Student: The target is a DUF192 domain-containing protein from Alphaproteobacteria.

Target sequence: MQSVPARADRPDFDVIPLTLDRGDGTLIALEVEIASTPLQQQYGLMFVTALADNQGMLFVFPKAAMRSFWMKNTLIPLDMLFFDEAGVLVNSIADVPPRTLSARRSIAPARYVLELNGGSMARFGINGVVRLLLPDSLRSN

Starting binder: MSELDEFFLRDFEDIIEYIVEDLEEGRKIDPEEMLEGWRTGDPDHDEAREEFKKILREALEKGLSPEEIEKLLEEYFEKVRKKFENR

The two are predicted to dock like this:
């Protein structure tokens, strides 16, 4: 039986608590890896075989810009949520299929991109205005 | 050679595999759309990506087989790999 070894080239990611505000009084508590360097952002969630329902990755860029994401070497389906400089949801793409290269785009400049398990938007009831509550560490960037 | 260079070279191998799979399954490829997400911020990587896209586009326009396309892309990859291994 062949075991799958840990990917030695995976960069280190800091993990932070993150809160989404659905705008209806519901707060969603997450625990996310932060991808803020080019290497971290390029690696993303590649080779991850599972995420807990409250886990994901937050991509943090130096400034808002149009974003284009892919699923190269991404083994699980993901929901992608694009947020502007103020943490307001720009658009989202649910249940993005694994191992697809086709570009998935923000429809307006985004500074933050949140990736969660596929199906998370439905599970958390995200279907309208959503705000990423920016912790002080992200606001100082 | 940096860690970002190593990642970029690994991307090359992976992308060729994705392209061949798509072609063998009869899917159409638009090199610009497919590879837009392939960015590291390094201008030498951007140069290699643009040439790769040109090679792929020209091969598709000529109607080359998936095997022929794979060979062309792998030949270019070897050239790029040697260039980065020496810097």
């Amino acid at each position: 039986m062949q075991s799958v070894p840990a990917r030695a080239d995976r960069p280190d990611f800091d993990v932070i608590p993150l809160t989404l505000d659905r705008g209806d009084g519901t707060l969603i508590a997450l625990e996310v890896e932060i991808a803020s360097t080019p290497l971290q952002q390029q690696y993303g969630l590649m080779f991850v075989t599972a995420l807990a329902d409250n886990q994901g990755m937050l991509f943090v860029f130096p400034k808002a810009a149009m974003r284009s994401f892919w699923m190269k070497n991404t083994l699980i389906p993901l929901d992608m949520l694009f947020f502007d400089e103020a943490g307001v949801l720009v658009n989202s793409i649910a249940d993005v299929p694994p191992r697809t290269l086709s570009a998935r785009r923000s429809i307006a400049p985004a500074r933050y991109v949140l990736e969660l398990n596929g199906g998370s938007m439905a599970r958390f009831g995200i279907n309208g205005v959503v705000r990423l509550l920016l912790p002080d560490s992200l606001r100082s960037n | 050679m940096s860690e970002l260079d190593e990642f970029f070279l690994r991307d090359f191998e992976d992308i060729i595999e994705y392209i061949v799979e798509d072609l063998e399954e009869g899917r159409k490829i638009d090199p610009e759309e497919m590879l837009e997400g392939w960015r590291t911020g390094d201008p030498d990587h951007d140069e290699a990506r643009e040439e790769f896209k040109k090679i792929l586009r020209e091969a598709l326009e000529k109607g080359l087989s998936p095997e022929e396309i794979e060979k062309l892309l792998e030949e270019y990859f070897e050239k790029v790999r040697k260039k980065f291994e020496n810097r």

Tutor: Every structure and outcome here comes from computational prediction, with nothing measured in an assay.

Student: What does p.Glu33Asp do, in the binder's second helix?

Tutor: It is expected to help. Like glutamate, aspartate forms a salt bridge with the target's Arg105, but it also touches Ser102 and hydrogen bonds to the backbone of Ala103. The shorter acid probably lets the helix sit closer, although binder Glu36 loses its own bridge to Arg105. This design becomes the parent sequence.

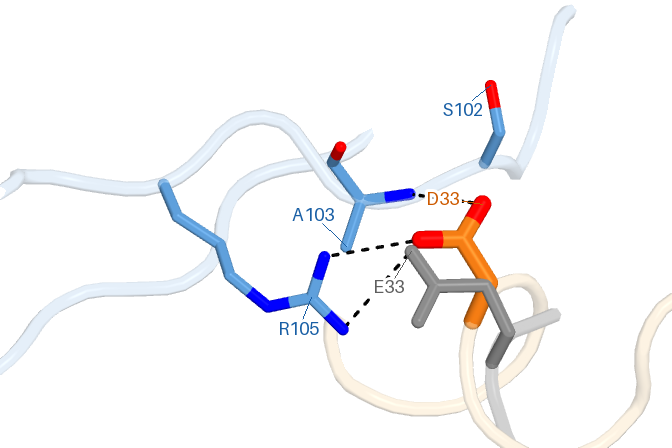
The p.Glu33Asp change, with the old side chain gray, the new one orange, and target Ser102, Ala103 and Arg105 blue. The close-ups each come from a single predicted structure, whose polar contacts are dashed; a bond that most other predictions lack is treated as absent in the text.

Student: And p.Arg39Asn, in the binder's loop?

Tutor: This is expected to help too, so it is carried forward. Both residues make a backbone hydrogen bond to the target's Gln42, which leaves the gain unexplained locally. Elsewhere, binder Glu36 regains target Arg105 and touches Ala103, while binder Arg10 loses a salt bridge with target Asp9.

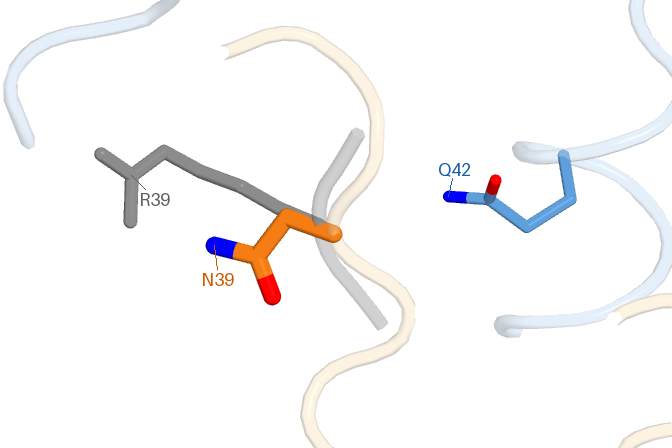
The p.Arg39Asn change beside target Gln42.

Student: What about p.Gly41Met, further along that loop?

Tutor: That is expected to hurt badly, and the parent sequence stays. Glycine has no stable contact, whereas methionine rests on the target's Pro38. Despite some gains elsewhere, binder Thr40 loses target Gln42 and binder Asp33 loses target Ser102. The loop may need glycine's small size or backbone freedom.

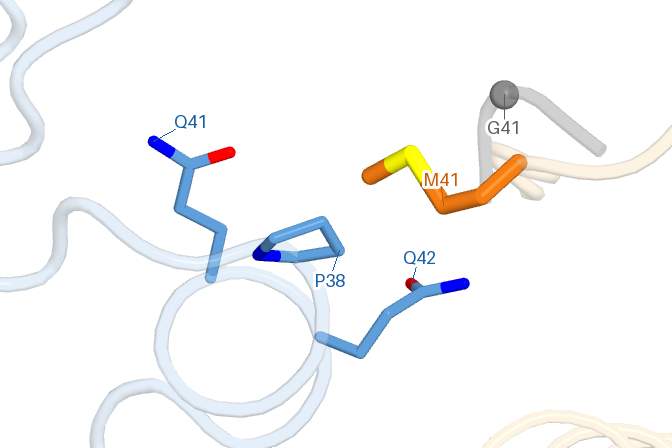
The p.Gly41Met change with target Pro38, Gln41 and Gln42.

Student: How does p.Met34Ser fare in the second helix?

Tutor: It is expected to hurt and is dropped. Methionine lies against the target's Leu101, while serine only grazes Trp70, Leu101 and Ser102. A short polar side chain probably leaves that greasy surface poorly covered. Binder Glu36 also slips off target Ser68 and Ala103.

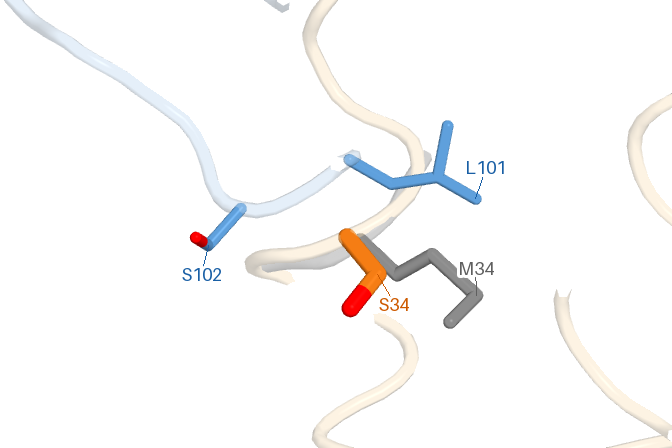
The p.Met34Ser change near target Leu101 and Ser102.

Student: What follows from p.Glu36Met, in the loop?

Tutor: No real difference is expected, so the parent sequence stands. Glutamate touches the target's Ser68 and Ala103 and pairs with Arg105, while methionine finds no lasting partner. The binder shifts, trading some first-helix contacts for others. That trade may mask a loss, or the glutamate may contribute little.

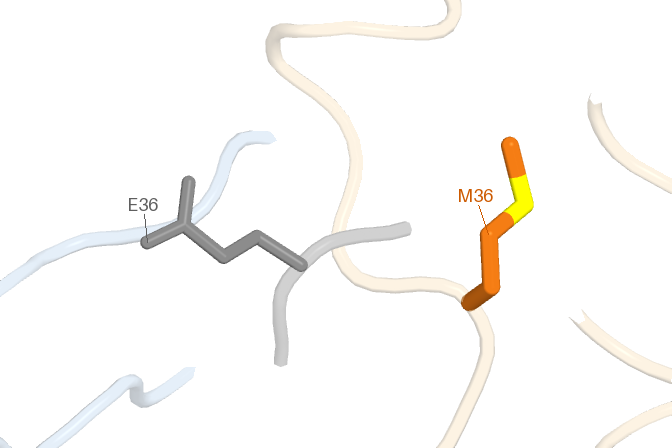
The p.Glu36Met change, with the old binder laid onto the new pose and no target residue close enough to draw.

Student: Suppose the change is p.Asp33Tyr?

Tutor: It is expected to hurt severely and is discarded. Aspartate engages the target's Ser102, Ala103 and Arg105, but with tyrosine the binder cannot be placed reliably, so its contacts are unknown. Plausibly, a bulky neutral ring both crowds the site and gives up the charge pairing.

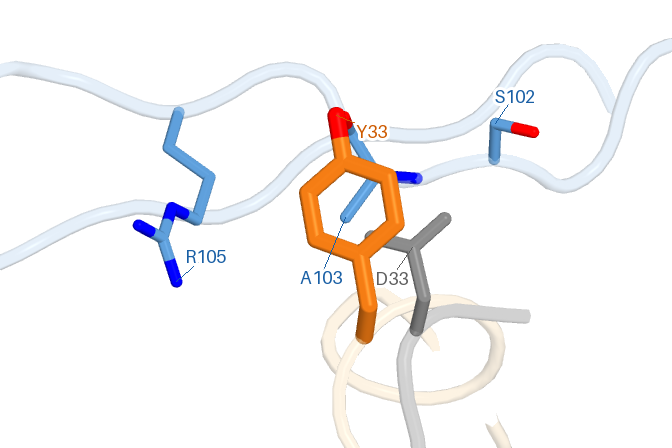
The p.Asp33Tyr change with target Ser102, Ala103 and Arg105.

Student: In the first helix, what does p.Phe7Ile do?

Tutor: This one is expected to hurt, so phenylalanine stays. Its ring lies against the target's Leu39, Gln42, Tyr43 and Met46, whereas isoleucine reaches only the first two. Isoleucine is hydrophobic too, but it branches next to the backbone and seems to fit this helical patch less well.

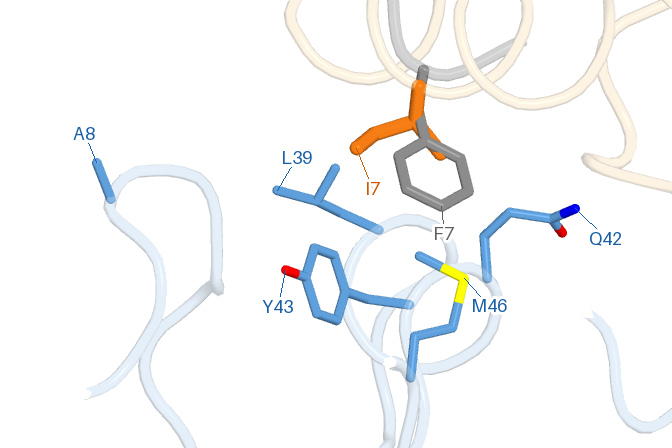
The p.Phe7Ile change among target Leu39, Gln42, Tyr43 and Met46.

Student: And p.Glu36Ala?

Tutor: It is expected to help, and it joins the parent sequence. Alanine only brushes the target's Ser68, Ala103 and Arg105, giving up glutamate's salt bridge, while binder Arg10 regains target Asp9. Since methionine is also tolerated, the acid looks dispensable. A small residue may ease crowding here, though the contacts do not establish that.

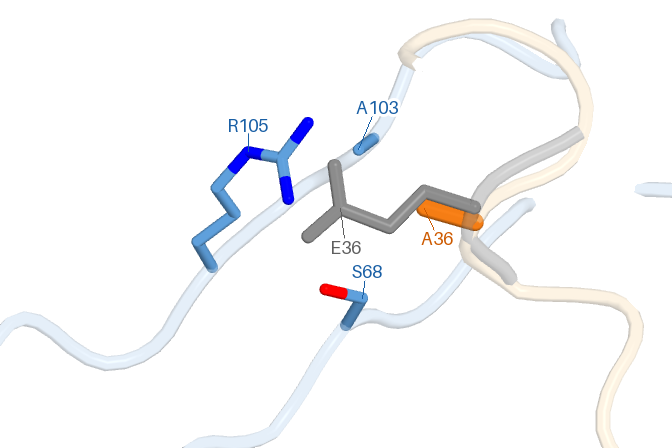
The p.Glu36Ala change near target Ser68, Ala103 and Arg105.

Student: What happens with p.Tyr18Phe, in the first helix?

Tutor: It is expected to hurt a great deal and is not kept. Tyrosine lies against the target's Lys72, Arg99 and Leu101 and hydrogen bonds to Asn73, including its backbone. Phenylalanine retains only Arg99 and Leu101. The two differ by just a hydroxyl, which probably anchors the ring to this target loop.

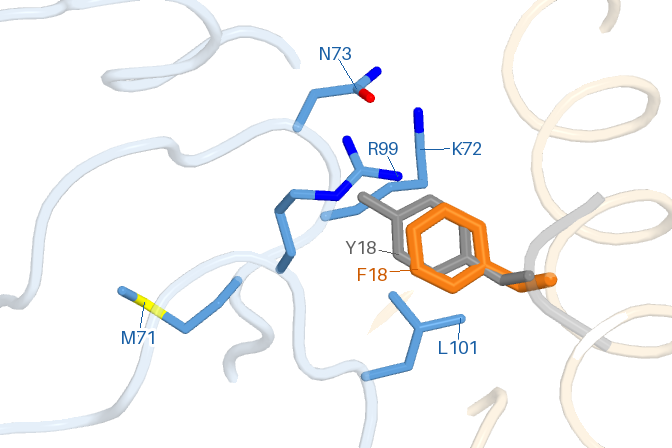
The p.Tyr18Phe change with target Lys72, Asn73, Arg99 and Leu101.

Student: How about p.Arg10Phe, on the same helix?

Tutor: The expected effect is about neutral, and arginine remains. Its salt bridge with the target's Asp9 gives way to ring contacts with Arg7, Ala8 and Phe47. The new packing may simply offset the lost charge pair.

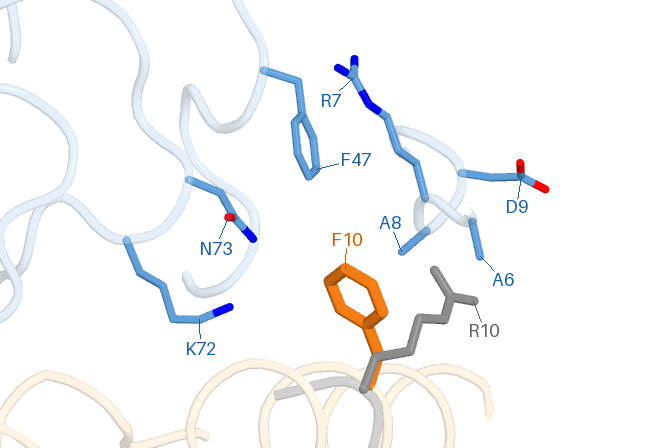
The p.Arg10Phe change with target Arg7, Ala8, Asp9 and Phe47.

Student: What does p.Gly37Arg do in the loop?

Tutor: It is expected to hurt, so it is left out. Glycine only skims the target's Gln42, Ser68 and Trp70. Arginine presses against Ser68, Phe69 and Trp70 and hydrogen bonds to the Gln41 backbone, but binder Asp33 loses target Ser102. Tucking a large charged group here may cost more than its contacts return.

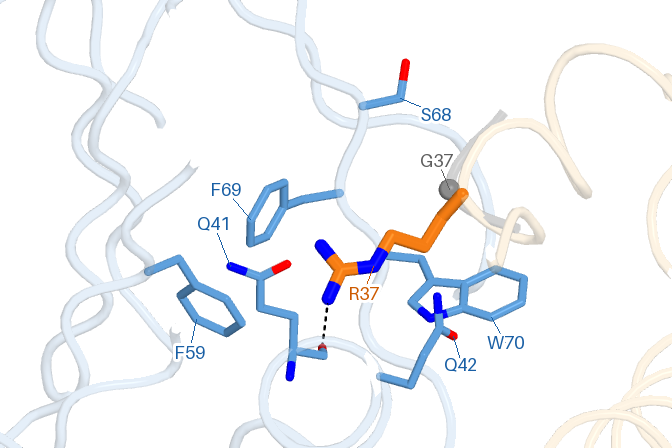
The p.Gly37Arg change with target Gln41, Ser68, Phe69 and Trp70.

Student: And p.Arg10His?

Tutor: It is expected neither to help nor to hurt much, and is not adopted. Histidine abandons the target's Asp9 for Val4, Ala6 and Arg7, with hydrogen bonds to the backbone of Pro5 and Arg7. Elsewhere, binder Asp14 gains contacts while binder Tyr18 and Asp33 each lose a hydrogen bond. The target's N-terminal stretch seems to accommodate quite different partners.

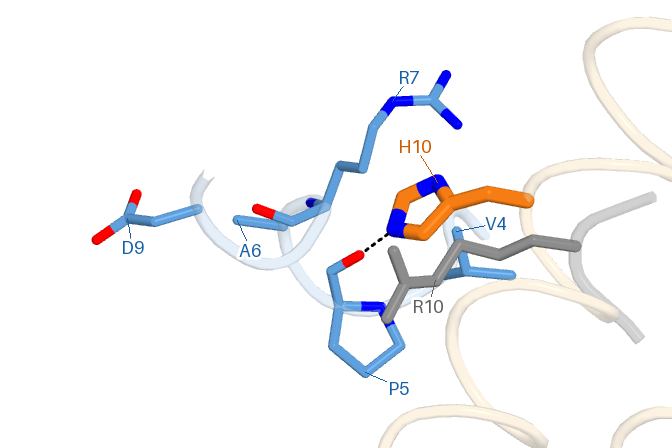
The p.Arg10His change beside target Val4, Pro5, Ala6, Arg7 and Asp9.

Student: What comes of p.Phe7Leu?

Tutor: Leucine is expected to help and enters the parent sequence. It gives up phenylalanine's contact with the target's Met46 but holds Leu39, Gln42 and Tyr43, and binder Asp11 gains a hydrogen bond to target Gln42. Isoleucine misses Tyr43, so reaching that ring probably matters more than reaching Met46. Leucine also suits a helix well.

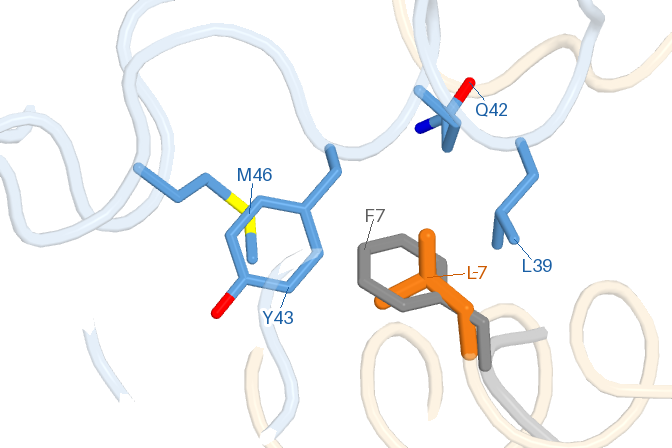
The p.Phe7Leu change among target Leu39, Gln42, Tyr43 and Met46.

Student: How does p.Gly41Met fare on this parent sequence?

Tutor: Again it is expected to hurt badly, so glycine stays. Methionine adds the same contact with the target's Pro38, but binder Leu7 loses target Leu39, and binder Asp33 loses target Ser102 and a hydrogen bond to Ala103. Filling this spot appears to unsettle both helices' hold.

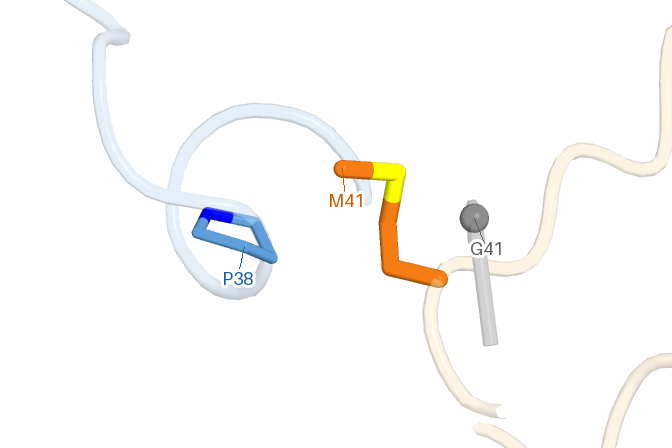
The p.Gly41Met change beside target Pro38.

Student: And p.Tyr18Phe in this background?

Tutor: It is still expected to hurt greatly and is set aside. Of tyrosine's partners on the target, phenylalanine keeps only Leu101, losing Lys72, Arg99 and the hydrogen bonds to Asn73. The repeat strengthens the inference that the hydroxyl holds the ring in place.

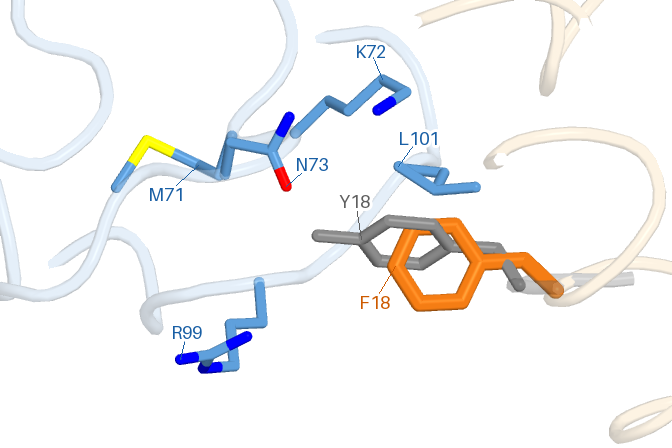
The p.Tyr18Phe change with target Lys72, Asn73, Arg99 and Leu101.

Student: What about p.Trp38Tyr, in the loop?

Tutor: That is expected to hurt severely, and tryptophan is retained. It rests against the target's Trp70, whereas the tyrosine design has no trustworthy pose from which to read contacts. A smaller ring may be unable to replace the broad surface of the indole.

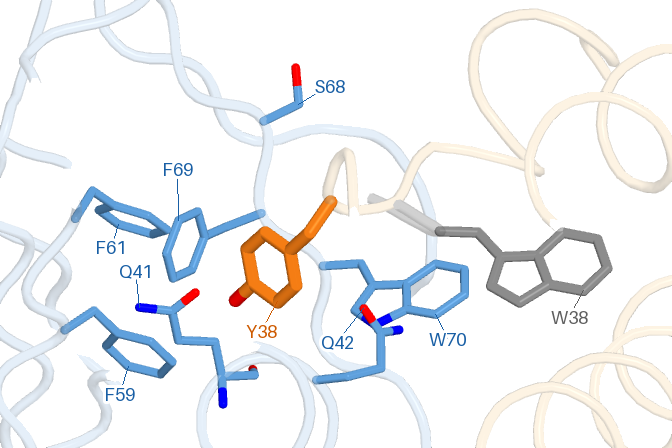
The p.Trp38Tyr design laid onto the earlier design's pose, with target Trp70 and neighbors including Phe59, Phe61 and Phe69.

Student: Which design comes out best overall?

Tutor: The one carrying p.Phe7Leu, p.Glu33Asp, p.Glu36Ala and p.Arg39Asn. It is predicted to bind far better than the starting design, with a confidently modelled interface.

Its sequence: MSELDELFLRDFEDIIEYIVEDLEEGRKIDPEDMLAGWNTGDPDHDEAREEFKKILREALEKGLSPEEIEKLLEEYFEKVRKKFENR

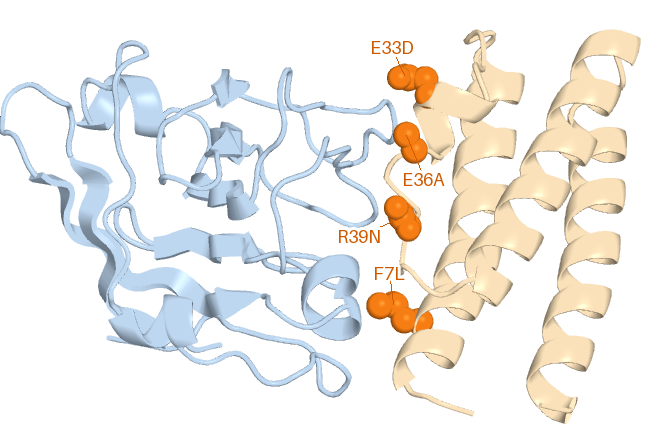
The final complex, with the target pale blue, the binder pale orange, and side chains that differ from the start as orange spheres.

Student: So what does this target want from a binder?

Tutor: The predictions favor Tyr18, with its hydroxyl, at the target's Asn73; Trp38 against the target's Trp70; and a short acid at binder position 33 beside the target's Ala103 and Arg105. They also favor hydrophobic side chains that reach their partners: Leu7 on the target's Leu39 and Tyr43, and Met34 on the target's Leu101. Binder Asp11 and Asp14 pair with target Lys72, and binder Ile15 touches target Trp70, though no design varies those three.

In the binder's loop, the predictions favor glycine at 37 and 41, alanine at 36 and asparagine over arginine at 39, while position 10 on the first helix is permissive. They argue against bulk at 33, 37 or 41, isoleucine at 7, serine at 34, a smaller ring at 38 and removing the hydroxyl at 18, even where a change brings new contacts.